# Nanobody substitutions against a zinc ribbon protein

The target is a zinc ribbon domain-containing protein from Eubacteriales, possibly a single domain of it.

Target sequence: MFEKLHSTSQYKIVEETANGRRYCFYCDVSKTAVFTTGPVCADSPETELLLAWGQARSYFNGCSECGRWIRDEAYNIDEMKCIECAPNKIIPRFCTDCGSPLESGTDRCPRCGRQPGNRVAAG

Starting nanobody, numbered sequentially along the chain: QVQLQESGGGLVQAGGSLRLSCAASGSDGPLPRMGWYRQAPGKQRELVAVIMGGGTYYADSVKGRFTISRDNAKNTVYLQMDSLRPEDTAVYYCNARDWGGFGDHYWGQGTQVTVSS

The predicted pose of the binder on its target:
Amino acid sequence: MFEKLHSTSQYKIVEETANGRRYCFYCDVSKTAVFTTGPVCADSPETELLLAWGQARSYFNGCSECGRWIRDEAYNIDEMKCIECAPNKIIPRFCTDCGSPLESGTDRCPRCGRQPGNRVAAG
Amino acid sequence: QVQLQESGGGLVQAGGSLRLSCAASGSDGPLPRMGWYRQAPGKQRELVAVIMGGGTYYADSVKGRFTISRDNAKNTVYLQMDSLRPEDTAVYYCNARDWGGFGDHYWGQGTQVTVSS
Repeated sequence: MFEKLHSTSQYKIVEETANGRRYCFYCDVSKTAVFTTGPVCADSPETELLLAWGQARSYFNGCSECGRWIRDEAYNIDEMKCIECAPNKIIPRFCTDCGSPLESGTDRCPRCGRQPGNRVAAG
Repeated sequence: QVQLQESGGGLVQAGGSLRLSCAASGSDGPLPRMGWYRQAPGKQRELVAVIMGGGTYYADSVKGRFTISRDNAKNTVYLQMDSLRPEDTAVYYCNARDWGGFGDHYWGQGTQVTVSS
């Protein structure tokens, strides 16, 4: 049923605590952070990852063509595909310092206030 | 099969307010994500706001003016739109995602919001 979908997005373990490990999940297209979990602990690394992903999954969209996991800003909702598989007419830009999406015509990042270099997700 | 019905659109002067509602039916359990998109003439459909089990997200263009909320007992999501501007004029679509594979998106028919100067 879900053979195309990757099991999770790309991720890093960003903290280890007595109550478990915290995972940060990234958009597979923009390479920017989307969601950082609370502490997760399980009997195996595989189960731990699945529990962590369970916290993050609703923040992502699955690309129906390539199976990657994509933040809203890099996803063509009408095609149900990432912007690499179905390019939008407007290509989103992201702040290189903090990863926040940048609106067209904006010269400063709304989250961090800097004038970041732009990275365009290219097909 | 999830079915979505929007209401609350209309014509309003700039600076005014509207409240959109979206009632969901046909779900066998909690929907992990519900929200609103909008489409102005000649533009792509864009995200406005979403509500998930653990939080909310707003497009930067509406942050501070729009508020999304949910009444789980009525299986209904709301969009309170304050300080409306002419550029908010669009068809507003309710959207929901279930727990299926690609996170299938369900759409309402849309409700027109027109903000006059």

All structures here are computed, so every effect on binding is a prediction rather than a measurement.

## The CDR3 loop

Carrying G to L at position 101, D to V at position 104 and H to N at position 105, the first candidate is predicted to bind more weakly than the starting design, which remains the template for further substitutions. In the template's CDR3, the G101 backbone hydrogen-bonds to target R57, D104 grazes target M80, and H105 rests against target I77. The candidate has no reliable pose, and no single substitution can be blamed.

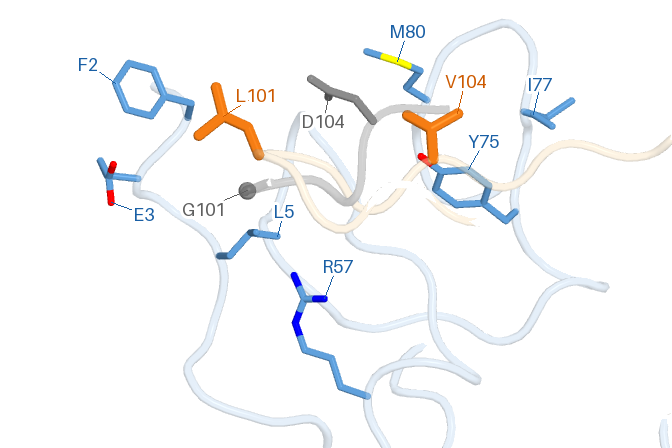
G to L at position 101 and D to V at position 104 near target R57, I77 and M80, with old side chains gray, new ones orange and target residues blue. These views use one predicted model apiece and draw its polar contacts as dashes; the text counts only contacts that most of the models share.

Substituting R to K at position 97, G to L at position 100 and G to H at position 101 appears to impair predicted binding. Binder R97 hydrogen-bonds to the backbone of target R57, S58 and F60, while both glycines lie by target R57. No dependable pose emerges. Lysine keeps the charge but lacks arginine's fan of hydrogen-bond donors, which may matter, though the glycine replacements could also contribute.

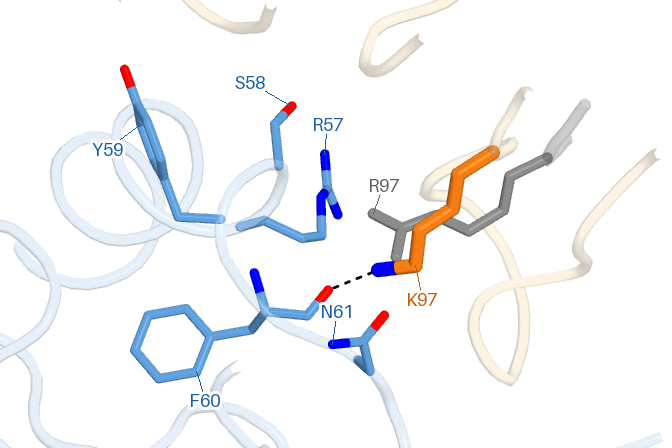
R to K at position 97, beside target R57, S58 and F60.

Versus the template, H to R at position 105 is predicted to bind worse. The histidine ring lies against target I77, whereas the arginine candidate cannot be placed with confidence. A long, charged side chain is plausibly a poorer neighbor for this hydrophobic residue than a compact ring.

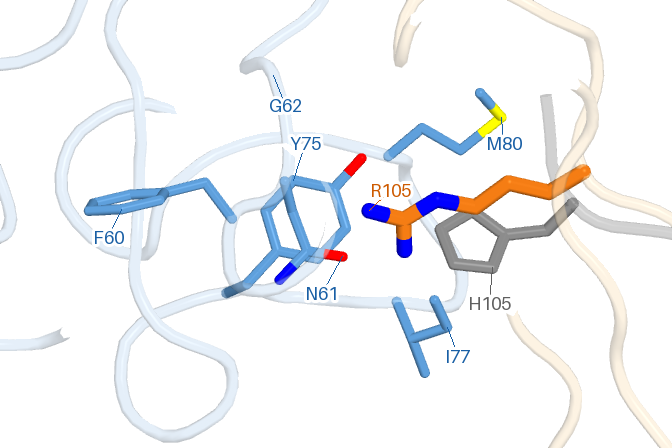
H to R at position 105, laid onto the template's pose near target N61, I77 and M80.

The candidate with F to I at position 102 shows a computed loss in affinity. Binder F102 sits against target L5, C63 and S64, and with isoleucine the pose becomes uncertain. Both residues are hydrophobic, so that property alone seems insufficient. Branching close to the backbone may suit the loop poorly.

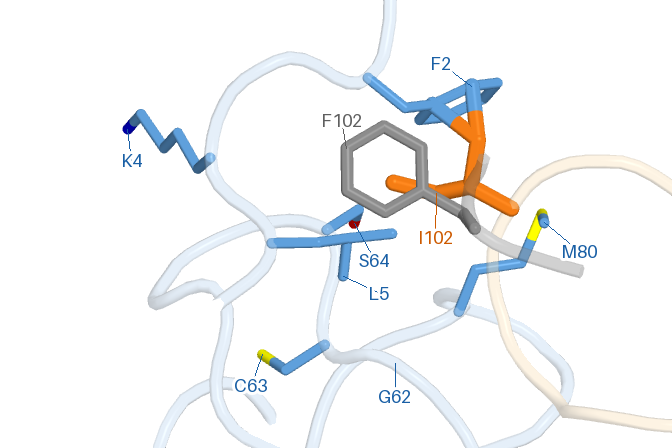
F to I at position 102, near target L5, C63 and S64.

## CDR2 and the middle of CDR3

With G to Y at position 55, Y to F at position 57 and D to A at position 104, binding would probably be compromised, according to the prediction. In CDR2, G55 skims target Y59, and Y57 both leans on and hydrogen-bonds to target E73. In CDR3, D104 is at the edge of target M80. Phenylalanine lacks tyrosine's hydroxyl, but without a trustworthy pose the cause stays open.

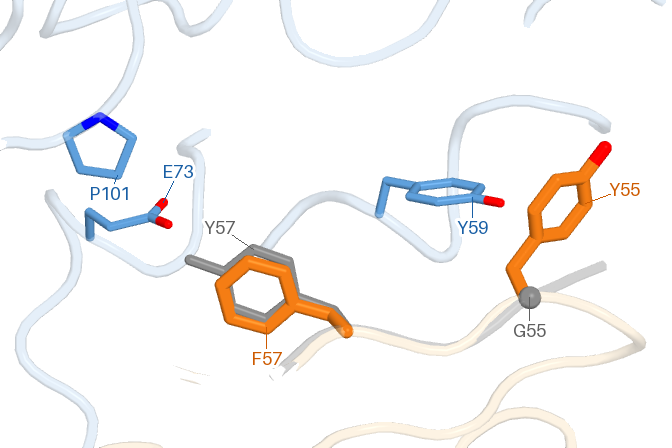
Y to F at position 57 and G to Y at position 55, laid onto the template's pose near target Y59 and E73.

After F to P at position 102, the modeled interface is plausibly more stable, and this candidate becomes the template. The pose shifts: proline keeps the contacts with target L5 and S64 and trades C63 for F2 and G62. Binder Y57 now reaches target R119, while framework Q44 stops packing against target K89. Proline restricts the backbone, so it may favor a useful loop shape in a way isoleucine does not.

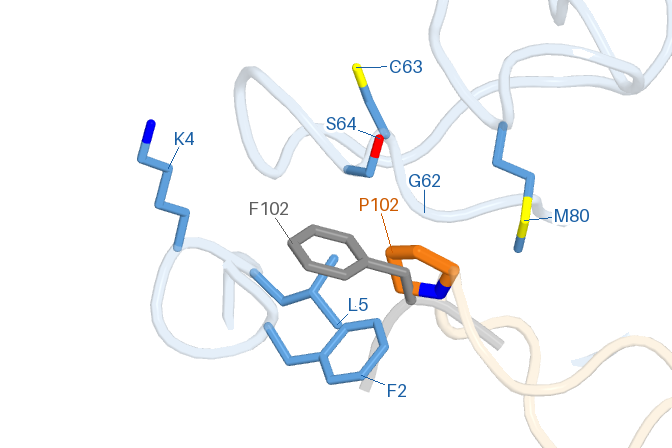
F to P at position 102, among target F2, L5, G62 and S64.

Carrying M to I at position 52, Y to S at position 57, G to D at position 100 and G to N at position 103, the binder forms a predicted interaction far stronger than the template's. All four substitutions go forward. The pose moves again, with binder I52 lying against target S58 and Y59 as methionine did. Binder N103 settles on target W69, where glycine only brushed target F2 and M80.

Several contacts disappear. Binder S57 gives up tyrosine's hold on target E73 and R119, D100 loses glycine's backbone hydrogen bond with target G62, and P102 leaves target F2, L5 and G62. The contacts do not readily explain so large a gain, and no one substitution can take the credit.

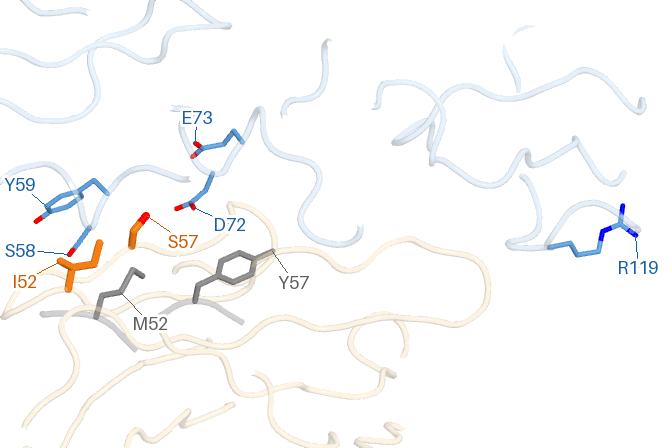
M to I at position 52 and Y to S at position 57, near target S58, Y59, E73 and R119.

## Around target I77 and the S58 helix

Substituting H to T at position 105 appears to impair predicted binding severely. Histidine still rests on target I77 in this template, and the threonine candidate has no credible pose. Since both a shorter and a longer side chain have now fared worse on their own, the ring's size and shape may be what fits.

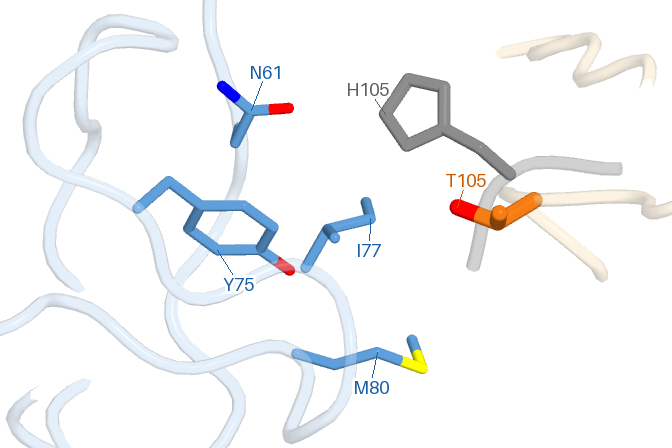
H to T at position 105, near target N61, I77 and M80.

Versus the template, a candidate with R to K at position 33, G to R at position 55, R to K at position 97 and N to G at position 103 is predicted to bind far worse. R33, in CDR1, forms a salt bridge with target D72, presses on target S58 and hydrogen-bonds to its backbone. Binder R97 bonds to the backbone of target F60, N103 lies on target W69, and G55 has no stable partner. The candidate yields no reliable pose. Lysines may be unable to reproduce the arginines' bonding geometry, but their effect is not isolated.

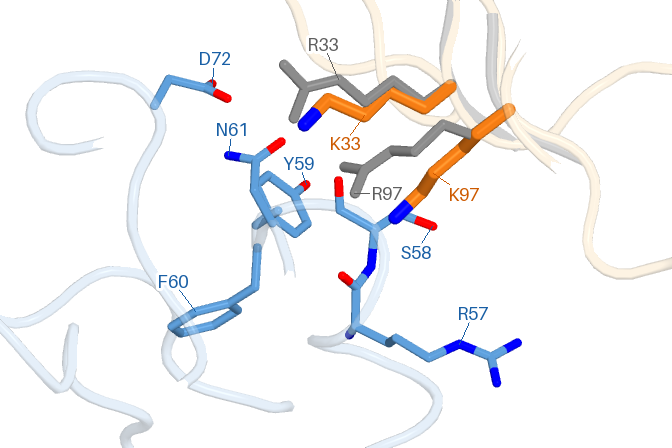
R to K at positions 33 and 97, laid onto the template's pose near target S58, F60 and D72.

The candidate with G to I at position 55, G to D at position 101 and H to R at position 105 shows a large computed loss in affinity, and its pose is unresolved. Neither glycine has a lasting target contact in the template, whereas H105 meets target I77. Arginine at 105 already fared worse alone, which makes it the likeliest cause.

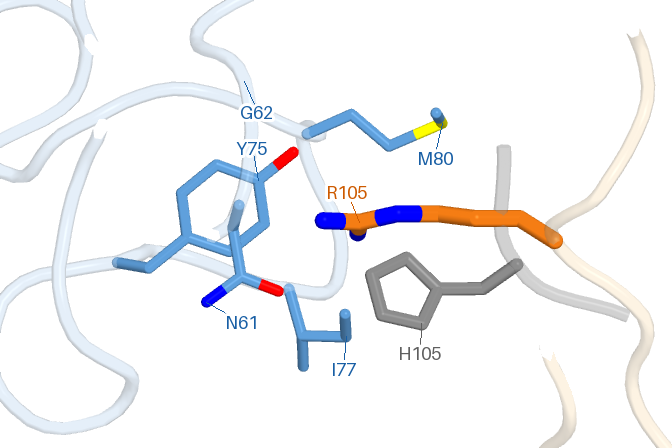
H to R at position 105, laid onto the template's pose near target Y75, I77 and M80.

If R to Y at position 97 were made, predicted binding would be badly compromised. The pose shifts, and the hydrogen bond to the backbone of target F60 gives way to glancing contacts with target R57, S58, F60 and W69. Backbone carbonyls at the end of a helix are good partners for a positively charged donor, which plausibly explains why arginine suits this spot.

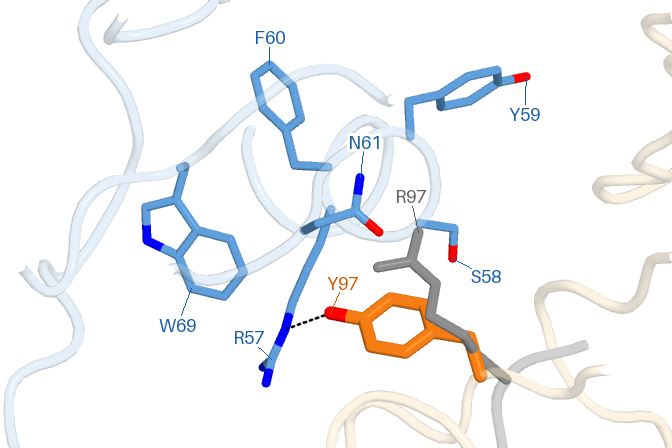
R to Y at position 97, near target R57, S58, F60 and W69.

After P to S at position 102, D to I at position 104 and H to W at position 105, the modeled interface is plausibly less stable. In a shifted pose, serine loses proline's contact with target M1, and isoleucine loses aspartate's faint touch on target M80. Tryptophan extends histidine's contact with target I77 to N61 and M80. That broader contact does not yield a better design here, perhaps because the loop has also lost proline's stiffness.

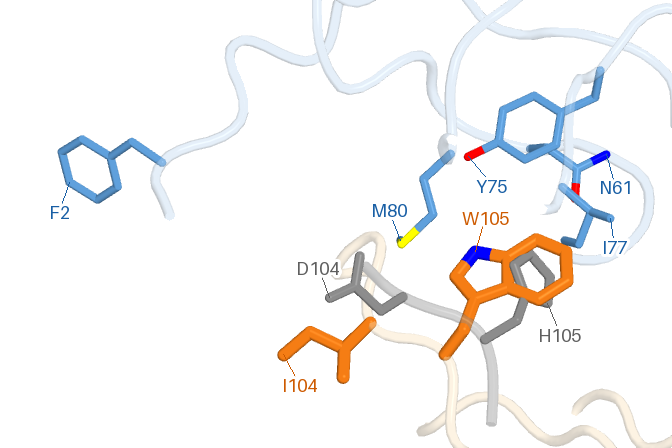
H to W at position 105 and D to I at position 104, near target N61, I77 and M80.

## The rim of the interface

Carrying G to D at position 101, the binder is predicted to interact more strongly than the template, and the substitution is kept. Neither residue holds a persistent target contact, but the neighbors gain some. Binder P102 packs against target R57 and W69, and N103 hydrogen-bonds to the backbone of target G62. Aspartate may act indirectly by shaping CDR3. The result also adds to the suspicion that arginine at 105 caused the earlier loss in combination.

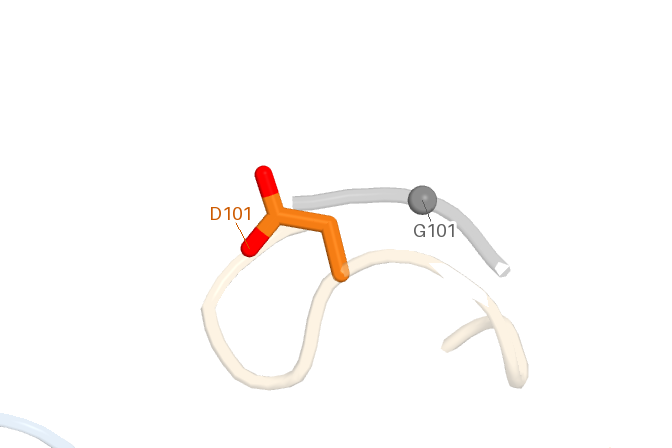
G to D at position 101, with the old binder laid onto the new pose and no target residue close enough to draw.

Substituting G to I at position 55 appears to have essentially no effect on predicted binding, so the template stays. Isoleucine reaches target R119, where glycine had no regular partner. Such a peripheral contact may bury too little surface to matter.

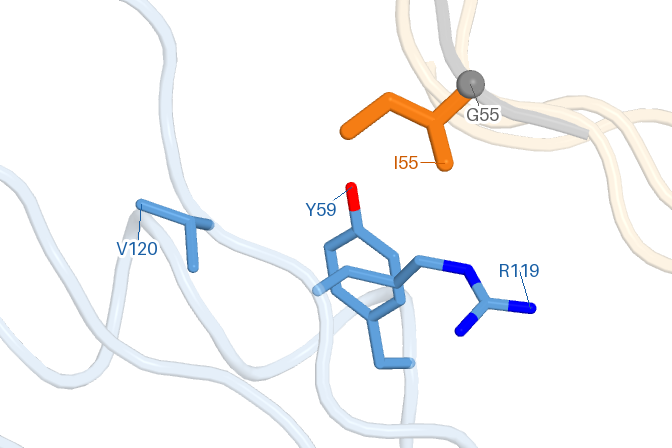
G to I at position 55 near target Y59 and R119, with the old binder laid onto the new pose.

Versus the template, a candidate with L to F at position 31, I to Q at position 52, D to G at position 101 and N to G at position 103 is predicted to bind far worse. Binder L31 and D101 have no firm contacts, but I52 lies against target S58 and Y59, and N103 touches and hydrogen-bonds to target G62. No convincing pose remains. A polar residue at 52 and a more flexible CDR3 are both plausible costs.

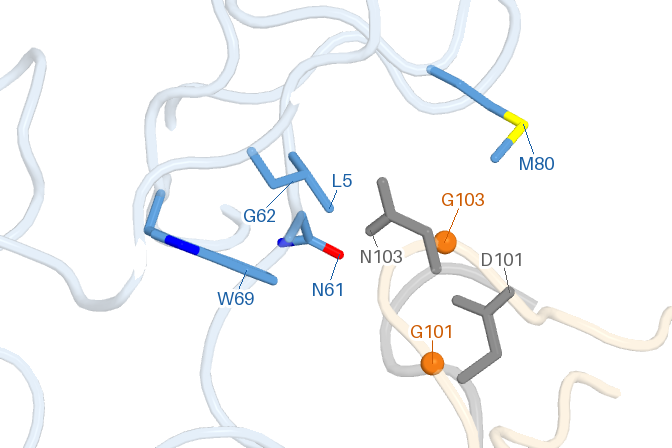
N to G at position 103 and D to G at position 101, laid onto the template's pose near target N61, G62 and W69.

The candidate with P to L at position 32 shows a computed loss in affinity. Leucine packs against target S58, which proline only skimmed, and binder Q44 gains a hydrogen bond to target N88. However, binder R33 no longer packs against S58. Leucine may crowd this neighboring arginine or loosen CDR1.

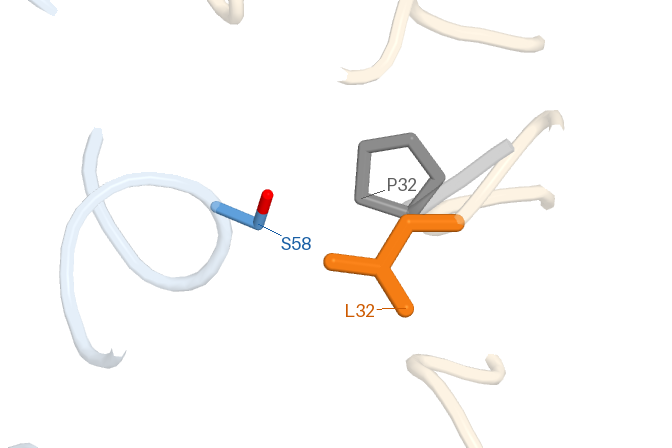
P to L at position 32, beside target S58.

If L to F at position 31, G to I at position 55 and W to P at position 99 were made, predicted binding would be improved, and all three are adopted. Position 31 stays without a consistent contact, and I55 only brushes target Y59. At 99, tryptophan's backbone hydrogen bond to target R57 fades to a light touch with proline, which has no backbone NH. The contacts do not explain the gain. Since I55 alone was neutral, loop shaping by F31 or P99 is a possibility.

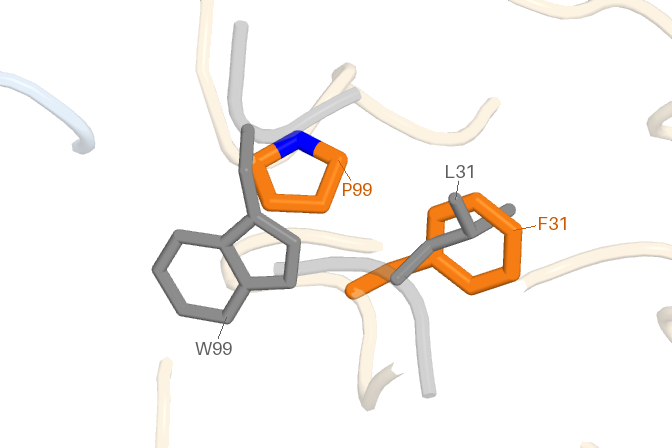
W to P at position 99 and L to F at position 31, with no target residue close enough to draw.

## The interface as a whole

This last candidate is the best overall, with a confidently modeled interface and far better predicted binding than the start. It carries F31, I52, I55, S57, P99, D100, D101, P102 and N103.

Final sequence: QVQLQESGGGLVQAGGSLRLSCAASGSDGPFPRMGWYRQAPGKQRELVAVIIGGITSYADSVKGRFTISRDNAKNTVYLQMDSLRPEDTAVYYCNARDPDDPNDHYWGQGTQVTVSS

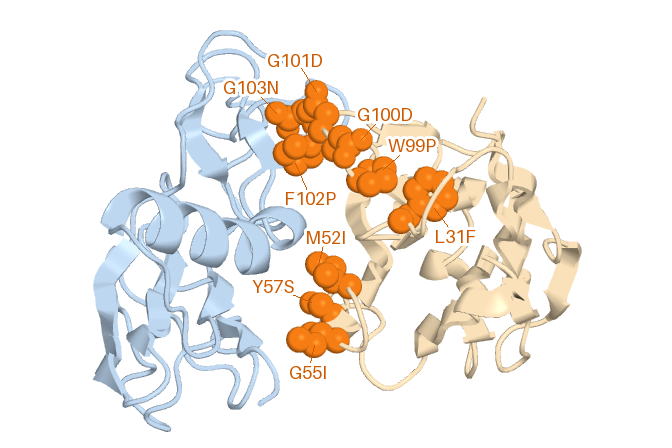
The final complex, with the target pale blue, the binder pale orange and side chains that differ from the start as orange spheres.

The predictions favor arginines at binder positions 33 and 97. R33 links the backbone of target S58 to D72, while R97 hydrogen-bonds to the backbone of target F60 and to N61. A hydrophobic residue at 52 covers the helical target residues S58 and Y59. The framework, untested here, supplies much of the rest: Y37, R45 and W107 surround target I77, R45 forms a salt bridge with target D78, and L47 rests on target D72.

In CDR3, the models favor aspartate at 101 and proline at 102, each a gain on its own and probably a matter of loop shape. P102 ends up against target R57, and the small polar N103 meets target F2 and hydrogen-bonds to the backbone of G62. Histidine is preferred at 105, although it is not among the final design's main contacts.

The predictions argue against tyrosine at 97, arginine or threonine at 105, isoleucine at 102 and leucine at 32. Lysine at 33 or 97 and glutamine at 52 are doubtful too, though they were tried only in combinations. Overall, the models favor keeping the arginine anchors and restraining CDR3 over simply adding contacts at the rim.